Scientist: How can an antibody grip a site that sets helical arginines beside a strand and loops mixing acidic and nonpolar side chains? The target is an HTH gntR-type domain-containing protein from Streptomycetaceae.

Target: MAEYEWQRIARTIEEEIRSGRIPPGGALPGIVRLAEARGVADRTVRRALRDLRERGLIETLPHKGSFVVDPLPSTTAPEADQPSG

Starting antibody Fv: VH: EVQLQESGPSLVKPSQTLSLTCSVTGDSVTRGSRSWIRKFPGNKLEYMGYITRSGNTDYHPSLKSRISITRDTSKNQHYLQLSSVTTEDTATYYCANEGGSYWGEGTLVTVSA VL: DIVLTQSPATLSVTPGDSVSLSCRASQSVLEYLHWYQQKSHESPRLLIKYADELASGIPSRFSGSGSGTDFTLSINSVETEDFGMYFCQQTELGPWTFGGGTKLEIK

Predicted structure:
């Protein structure tokens, strides 16, 4: 089954988070920088970050950016069925 | 089933601190951001602020000097404190989850001498 | 602050009519525009998230469109339970803001 581009971007960022390359409390690069680095449109990155936020891996503060949640949620239970905005 | 319920006084005197509790059932208060919204007479809605999963807060700039949003994970509750209230703070207060999929029933707070 | 201007302020219709409600932002909010319904004595109910995604449990007669500054909520064949207030909300830039609302009332 082919995966949408935003799903691939979300998965690769999640791998960076879980490996500690982006540590808990660490800042993600901005949307434009991520889109350029990954060769995708800004909207694709926004959709990927939305997925990560809904799954509790990142949080966004207006005017400050997106950050890895501290402490990271457990990896033993998926949060896919959680209500989200 | 996720439910949110506001509780606290319905009448507060000017200059006092308004304190409200949101009790969460069927979900953890730390699952995502938790927010407070109020609706003034005349149907104007104002997003007051929220507390994130990591415990960081973000407040409406006009309220920043008077507002505090906190939580207690052991009680599964989050709280609003709004100091130095005036009659202009009379509103129905709601708690909600970040995405707005779940709202409390709302509680009318009247600020009156 | 980003101002959301909703029009019309009041919309009077007969059940079965199809209607469109407008929300215009003072600057781009990208796709971060959401729609709520609020009936008398009830809490707001999320209808549409991210401009065009139907929220869970919302009837398919509701739909949203738009991006940037101009957004539309459409109700195909209004039902009697649809009368009430409708608000748009943006979550692109802090502080997050709501529109002033459109009242949908029976003609």
């Amino acid at each position: 089954m082919a995966e949408y581009e935003w799903q691939r971007i979300a998965r690769t960022i999640e791998e960076e988070i879980r490996s500690g390359r982006i540590p808990p409390g660490g800042a993600l690069p901005g949307i434009v920088r991520l889109a350029e680095a990954r060769g995708v449109a800004d909207r694709t990155v926004r959709r990927a970050l939305r997925d990560l936020r809904e799954r509790g891996l990142i949080e966004t503060l207006p005017h400050k950016g997106s950050f890895v949640v501290d402490p990271l949620p457990s990896t033993t239970a998926p949060e896919a069925d959680q209500p989200s905005g | 089933e996720v439910q949110l319920q506001e509780s606290g006084p319905s009448l507060v005197k000017p200059s006092q601190t308004l304190s409200l509790t949101c009790s969460v059932t069927g979900d953890s208060v730390t699952r995502g951001s938790r927010s407070w919204i109020r609706k003034f007479p005349g149907n104007k809605l104002e997003y007051m602020g929220y507390i994130t999963r990591s415990g960081n807060t973000d407040y409406h700039p006009s309220l920043k000097s008077r507002i505090s949003i906190t939580r207690d994970t052991s009680k599964n509750q989050h709280y609003l404190q709004l100091s130095s209230v005036t009659t202009e703070d009379t509103a129905t207060y709601y708690c909600a989850n970040e995405g707005g999929s779940y709202w409390g029933e709302g509680t009318l707070v009247t600020v009156s001498a | 602050d980003i101002v959301l201007t909703q029009s019309p302020a009041t919309l009077s219709v007969t059940p079965g009519d199809s209607v469109s409600l407008s929300c215009r932002a003072s600057q781009s909010v990208l796709e971060y525009l959401h729609w709520y319904q609020q009936k008398s004595h009830e809490s707001p109910r999320l209808l549409i998230k991210y401009a065009d995604e139907l929220a869970s449990g919302i009837p398919s007669r509701f739909s949203g469109s738009g991006s940037g500054t101009d957004f539309t909520l459409s109700i195909n064949s209004v039902e009697t339970e649809d009368f009430g207030m409708y608000f748009c909300q943006q979550t692109e830039l802090g502080p997050w803001t709501f529109g002033g609302g459109t009242k949908l009332e029976i003609k």

Colleague: It must suit both the charges and the nonpolar surfaces. All structures and binding effects here are model predictions, untested by any assay. Numbering is sequential along each chain; antibody residues are marked heavy or light, and the rest are the target's.

Scientist: What does heavy D58Y do? The aspartate rests against target Pro62.

Colleague: It is predicted to strengthen binding and becomes the incumbent. The tyrosine also meets Pro62, probably offering a broader nonpolar face. The antibody shifts, and light Glu31 loses its salt bridge to Arg43.

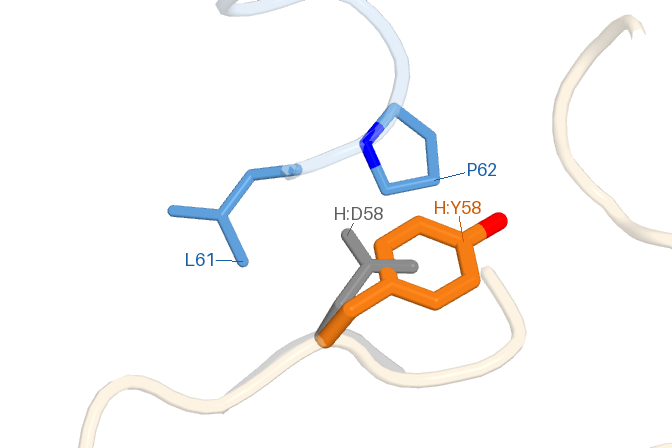
Heavy D58Y near Leu61 and Pro62, with the old side chain gray, the new orange and target residues blue. The close-ups each come from a single predicted structure, whose polar contacts are dashed; only those that persist from model to model count as bonds in the text.

Scientist: And light Y50F, where the tyrosine lies against Arg50?

Colleague: That is predicted to weaken binding. Phenylalanine still touches Arg50 in a shifted pose, so the contacts leave the hydroxyl's advantage unexplained.

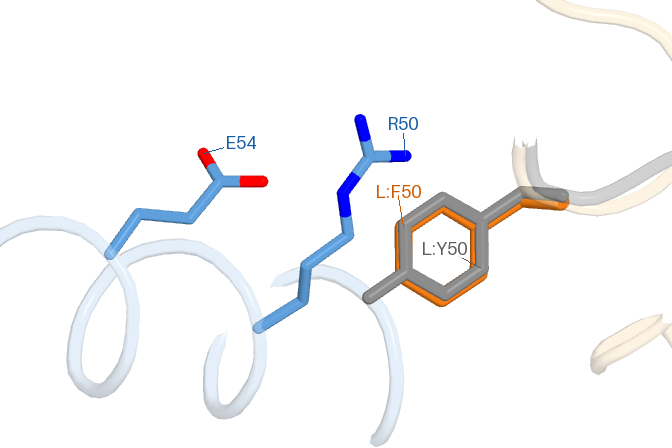
Light Y50F near target Arg50 and Glu54.

Scientist: What about heavy R53P with light L30V/Y32E? Heavy Arg53 touches Gly56, Val69 and Pro73, and its backbone hydrogen-bonds to Glu59. Both light residues contact Arg46.

Colleague: Together they are predicted to strengthen binding, and all carry forward. The proline sits against Glu59 and Val69, perhaps stiffening its loop. Light Val30 keeps Arg46, while light Glu32 only grazes it. As the pose adjusts, heavy Thr52 reaches Leu61, and Arg46 trades its salt bridge from light Glu31 to light Glu92. No single edit can claim the gain.

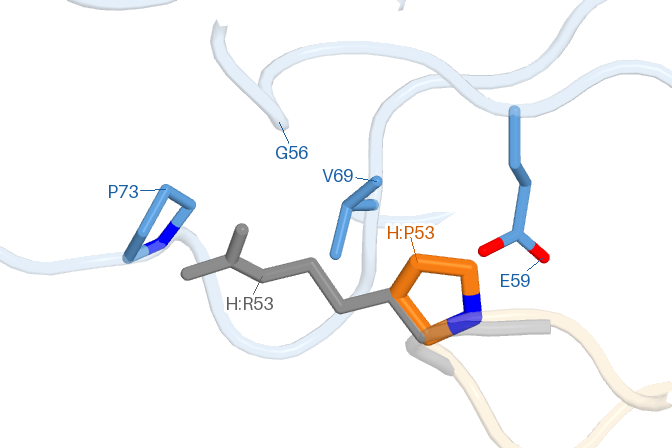
Heavy R53P near target Gly56, Glu59, Val69 and Pro73.

Scientist: Suppose heavy P53E replaces that proline on Glu59 and Val69?

Colleague: Binding is predicted to weaken sharply. The glutamate touches Val69 and restores the backbone bond to Glu59, but may be repelled by that acid or loosen the loop.

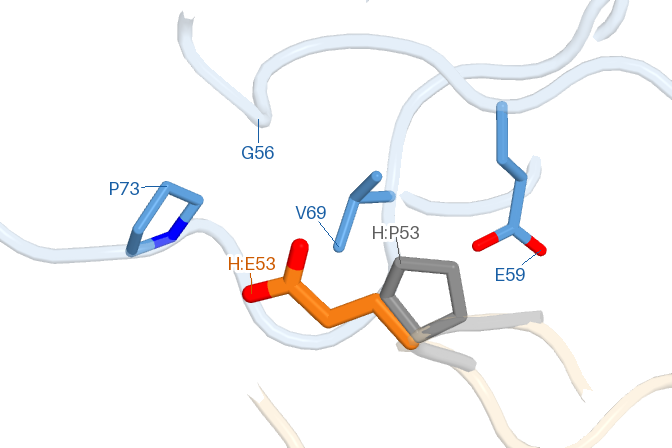
Heavy P53E near target Glu59 and Val69.

Scientist: Take heavy D27Y with light V30S/W96R. The aspartate has no stable partner, the valine contacts Arg46, and the tryptophan skims Pro62.

Colleague: This candidate is predicted to weaken binding greatly. The pose moves, heavy Tyr27 brushes Glu79 and Asp81, and heavy Arg31 bonds to the Pro78 backbone. Light Ser30 hardly reaches Arg46, and light Arg96 holds nothing steadily. Contacts with the target's tail apparently cannot offset the lost packing.

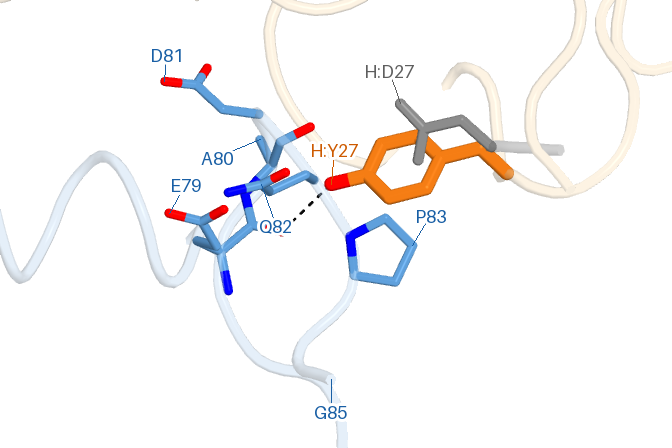
Heavy D27Y near target Glu79 and Asp81.

Scientist: How about heavy S28K/Y50R with light G94R? Heavy Ser28 lacks steady contacts, heavy Tyr50 hydrogen-bonds to the Thr60 backbone and covers Leu61 and Pro62, and the light Gly94 backbone bonds to His63.

Colleague: They are predicted to weaken binding severely. No reliable pose emerges, so contacts cannot explain it, though adding positive charge near a basic helix could be costly.

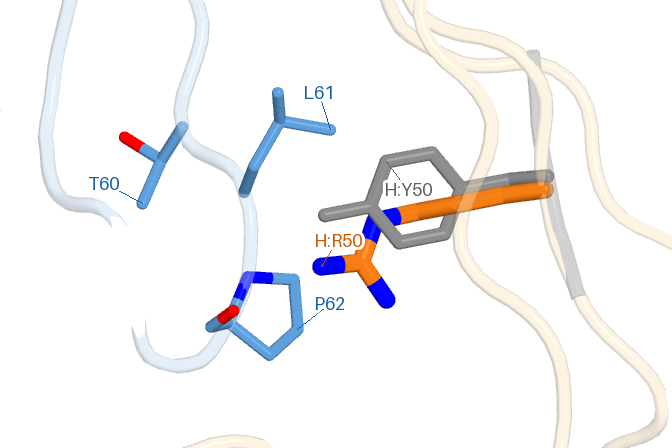
Heavy Y50R overlaid on the incumbent's pose, with target Thr60, Leu61 and Pro62.

Scientist: And heavy Y50V with light E32F/E53D? That changes the same tyrosine, the glutamate grazing Arg46, and light Glu53, which salt-bridges Arg50.

Colleague: Binding is again predicted to weaken greatly, with the pose unresolved. Losing the tyrosine is a shared suspect, but neither candidate isolates it.

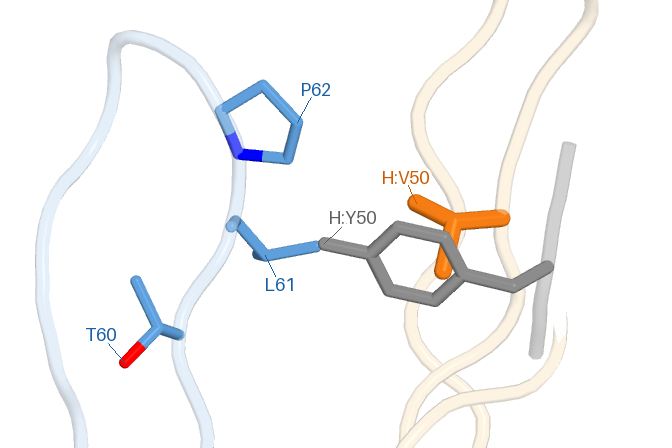
Heavy Y50V near target Thr60, Leu61 and Pro62.

Scientist: What of light L93D/W96F? The leucine has no lasting contact, and the tryptophan skims Pro62.

Colleague: The pair is predicted to strengthen binding and joins the incumbent. Light Asp93 hydrogen-bonds to His63, and light Phe96 settles against Pro62, where a smaller ring may fit better. Either edit could be responsible.

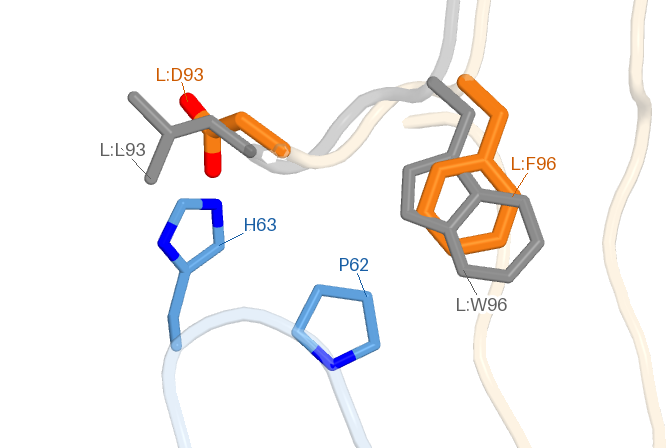
Light L93D/W96F near target Pro62 and His63.

Scientist: Heavy Thr52 hydrogen-bonds to Glu59 and touches both it and Leu61. What happens with heavy T52A?

Colleague: It is predicted to weaken binding. The pose shifts and alanine keeps only the packing against Glu59, suggesting that threonine's hydroxyl and reach are useful.

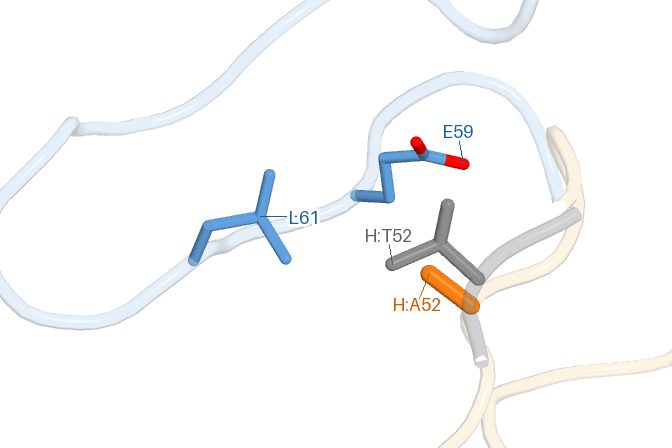
Heavy T52A near target Glu59 and Leu61.

Scientist: And heavy S54R? The serine bonds to Glu59 through backbone and side chain, and also to the Asp70 backbone.

Colleague: That is predicted to weaken binding markedly. In a shifted pose, arginine lies along Gly25, Glu59 and Val69, retaining just the backbone bond to Glu59. Opposite charge seems a poor substitute for a small, well-placed hydroxyl.

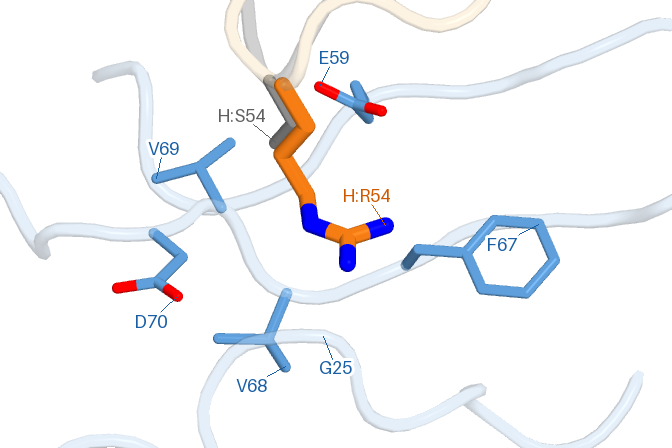
Heavy S54R near target Gly25, Glu59, Val69 and Asp70.

Scientist: What if heavy Y58L replaces the ring on Pro62?

Colleague: Binding is predicted to weaken sharply. Leucine still meets Pro62, but the antibody moves, parting heavy Tyr50 from Pro62, heavy Thr52 from Leu61, and light Gly94 from His63. Since tyrosine outdoes both aspartate and leucine, its shape probably matters more than hydrophobicity alone.

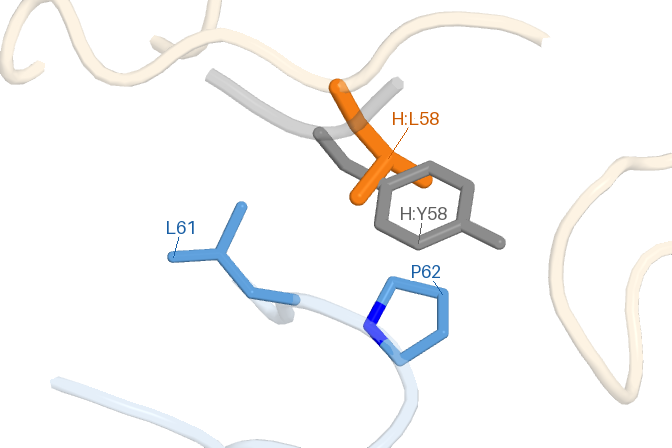
Heavy Y58L near target Leu61 and Pro62.

Scientist: Consider heavy R31H/T52N/P53N. The arginine has no regular partner, the threonine holds Glu59 and Leu61, and the proline touches Glu59 and Val69.

Colleague: This is predicted to weaken binding severely. Without a dependable pose, disruption of the loop around Glu59 is only a guess.

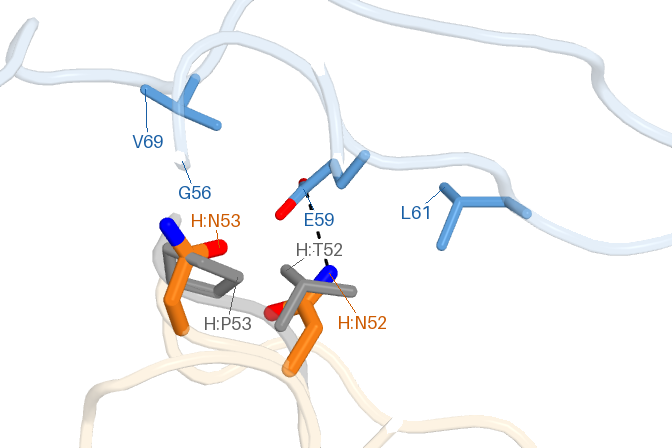
Heavy T52N/P53N near target Glu59, Leu61 and Val69.

Scientist: And heavy G32K, at a glycine without stable contacts?

Colleague: Predicted binding is essentially unchanged, so the incumbent stays. Lysine bonds to the Glu54 backbone, perhaps gaining only enough to pay for restraining its flexible chain.

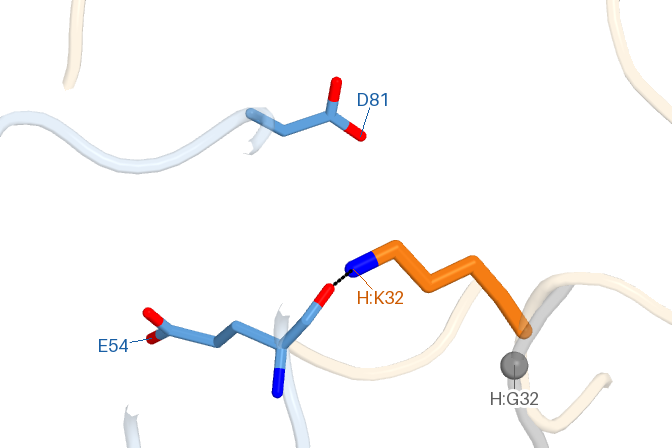
Heavy G32K near target Glu54 and Asp81.

Scientist: How does heavy Y50P with light V30I fare? The tyrosine engages Thr60, Leu61 and Pro62, and the valine touches Arg46.

Colleague: It is predicted to weaken binding. Isoleucine keeps Arg46, but proline loses touch with the target. The altered pose brings heavy Tyr58 onto Leu61 while separating heavy Thr52 from Leu61, light Gly94 from His63, and light Phe96 from Pro62. The missing tyrosine is a plausible but unisolated cause.

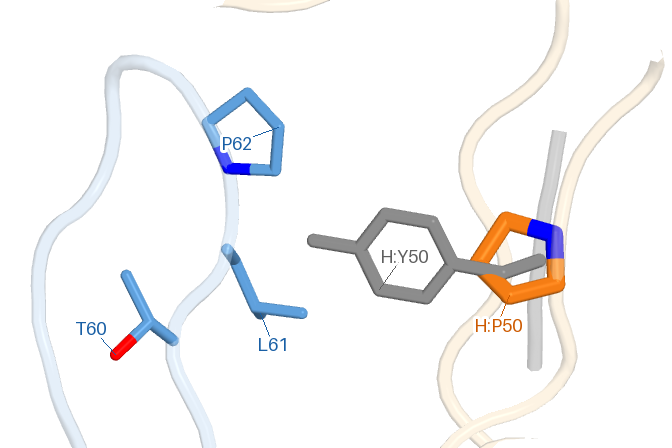
Heavy Y50P near target Thr60, Leu61 and Pro62.

Scientist: What about light V30A/D93N, at the valine on Arg46 and the aspartate bonded to His63?

Colleague: Binding is predicted to stay about level, and the incumbent remains. The pose shifts, alanine still touches Arg46, and asparagine lets go of His63. That bond may be dispensable, unless the edits offset each other.

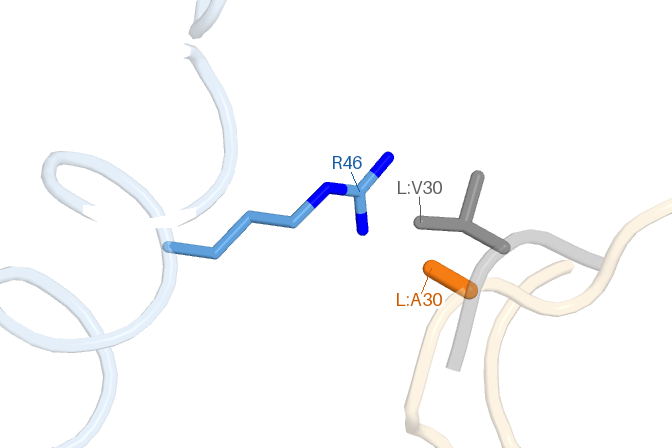
Light V30A near target Arg46.

Scientist: And light G94E, where the glycine backbone bonds to His63?

Colleague: It is predicted to weaken binding greatly. Glutamate contacts Pro62 instead, and heavy Tyr50 loses Thr60, Leu61 and Pro62. The added side chain probably crowds the loop and displaces the antibody.

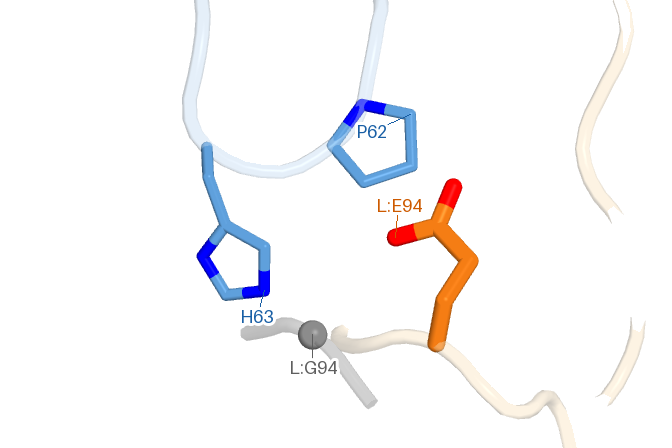
Light G94E near target Pro62 and His63.

Scientist: Which candidate is best overall?

Colleague: The incumbent, carrying heavy R53P/D58Y and light L30V/Y32E/L93D/W96F. These edits are predicted to strengthen binding greatly over the start, with a confidently modelled interface.

Its sequence: VH: EVQLQESGPSLVKPSQTLSLTCSVTGDSVTRGSRSWIRKFPGNKLEYMGYITPSGNTYYHPSLKSRISITRDTSKNQHYLQLSSVTTEDTATYYCANEGGSYWGEGTLVTVSA VL: DIVLTQSPATLSVTPGDSVSLSCRASQSVVEELHWYQQKSHESPRLLIKYADELASGIPSRFSGSGSGTDFTLSINSVETEDFGMYFCQQTEDGPFTFGGGTKLEIK

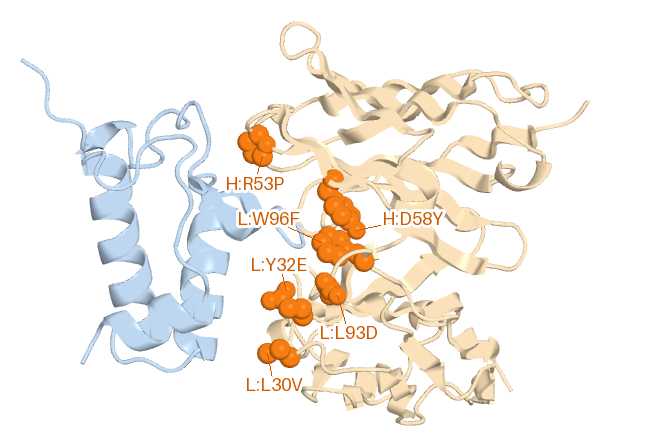
The final complex, with the target pale blue, the antibody pale orange and side chains changed from the start as orange spheres.

Scientist: So what does this target want?

Colleague: The predictions favor aromatic rings around Pro62, from heavy Tyr50, heavy Tyr58 and light Phe96, with light Gly94 leaving room beside His63. Around Glu59 they favor compact hydrogen-bonding residues, heavy Thr52, heavy Ser54 and the unedited heavy Asn56, alongside heavy Pro53. The basic helix is met by acids and packing partners: light Glu92 and light Val30 at Arg46, light Glu53 and light Tyr50 at Arg50. They disfavor replacing these tyrosines, removing the hydroxyls beside Glu59, or putting long charged side chains at heavy position 54 or light position 94, or glutamate at heavy position 53.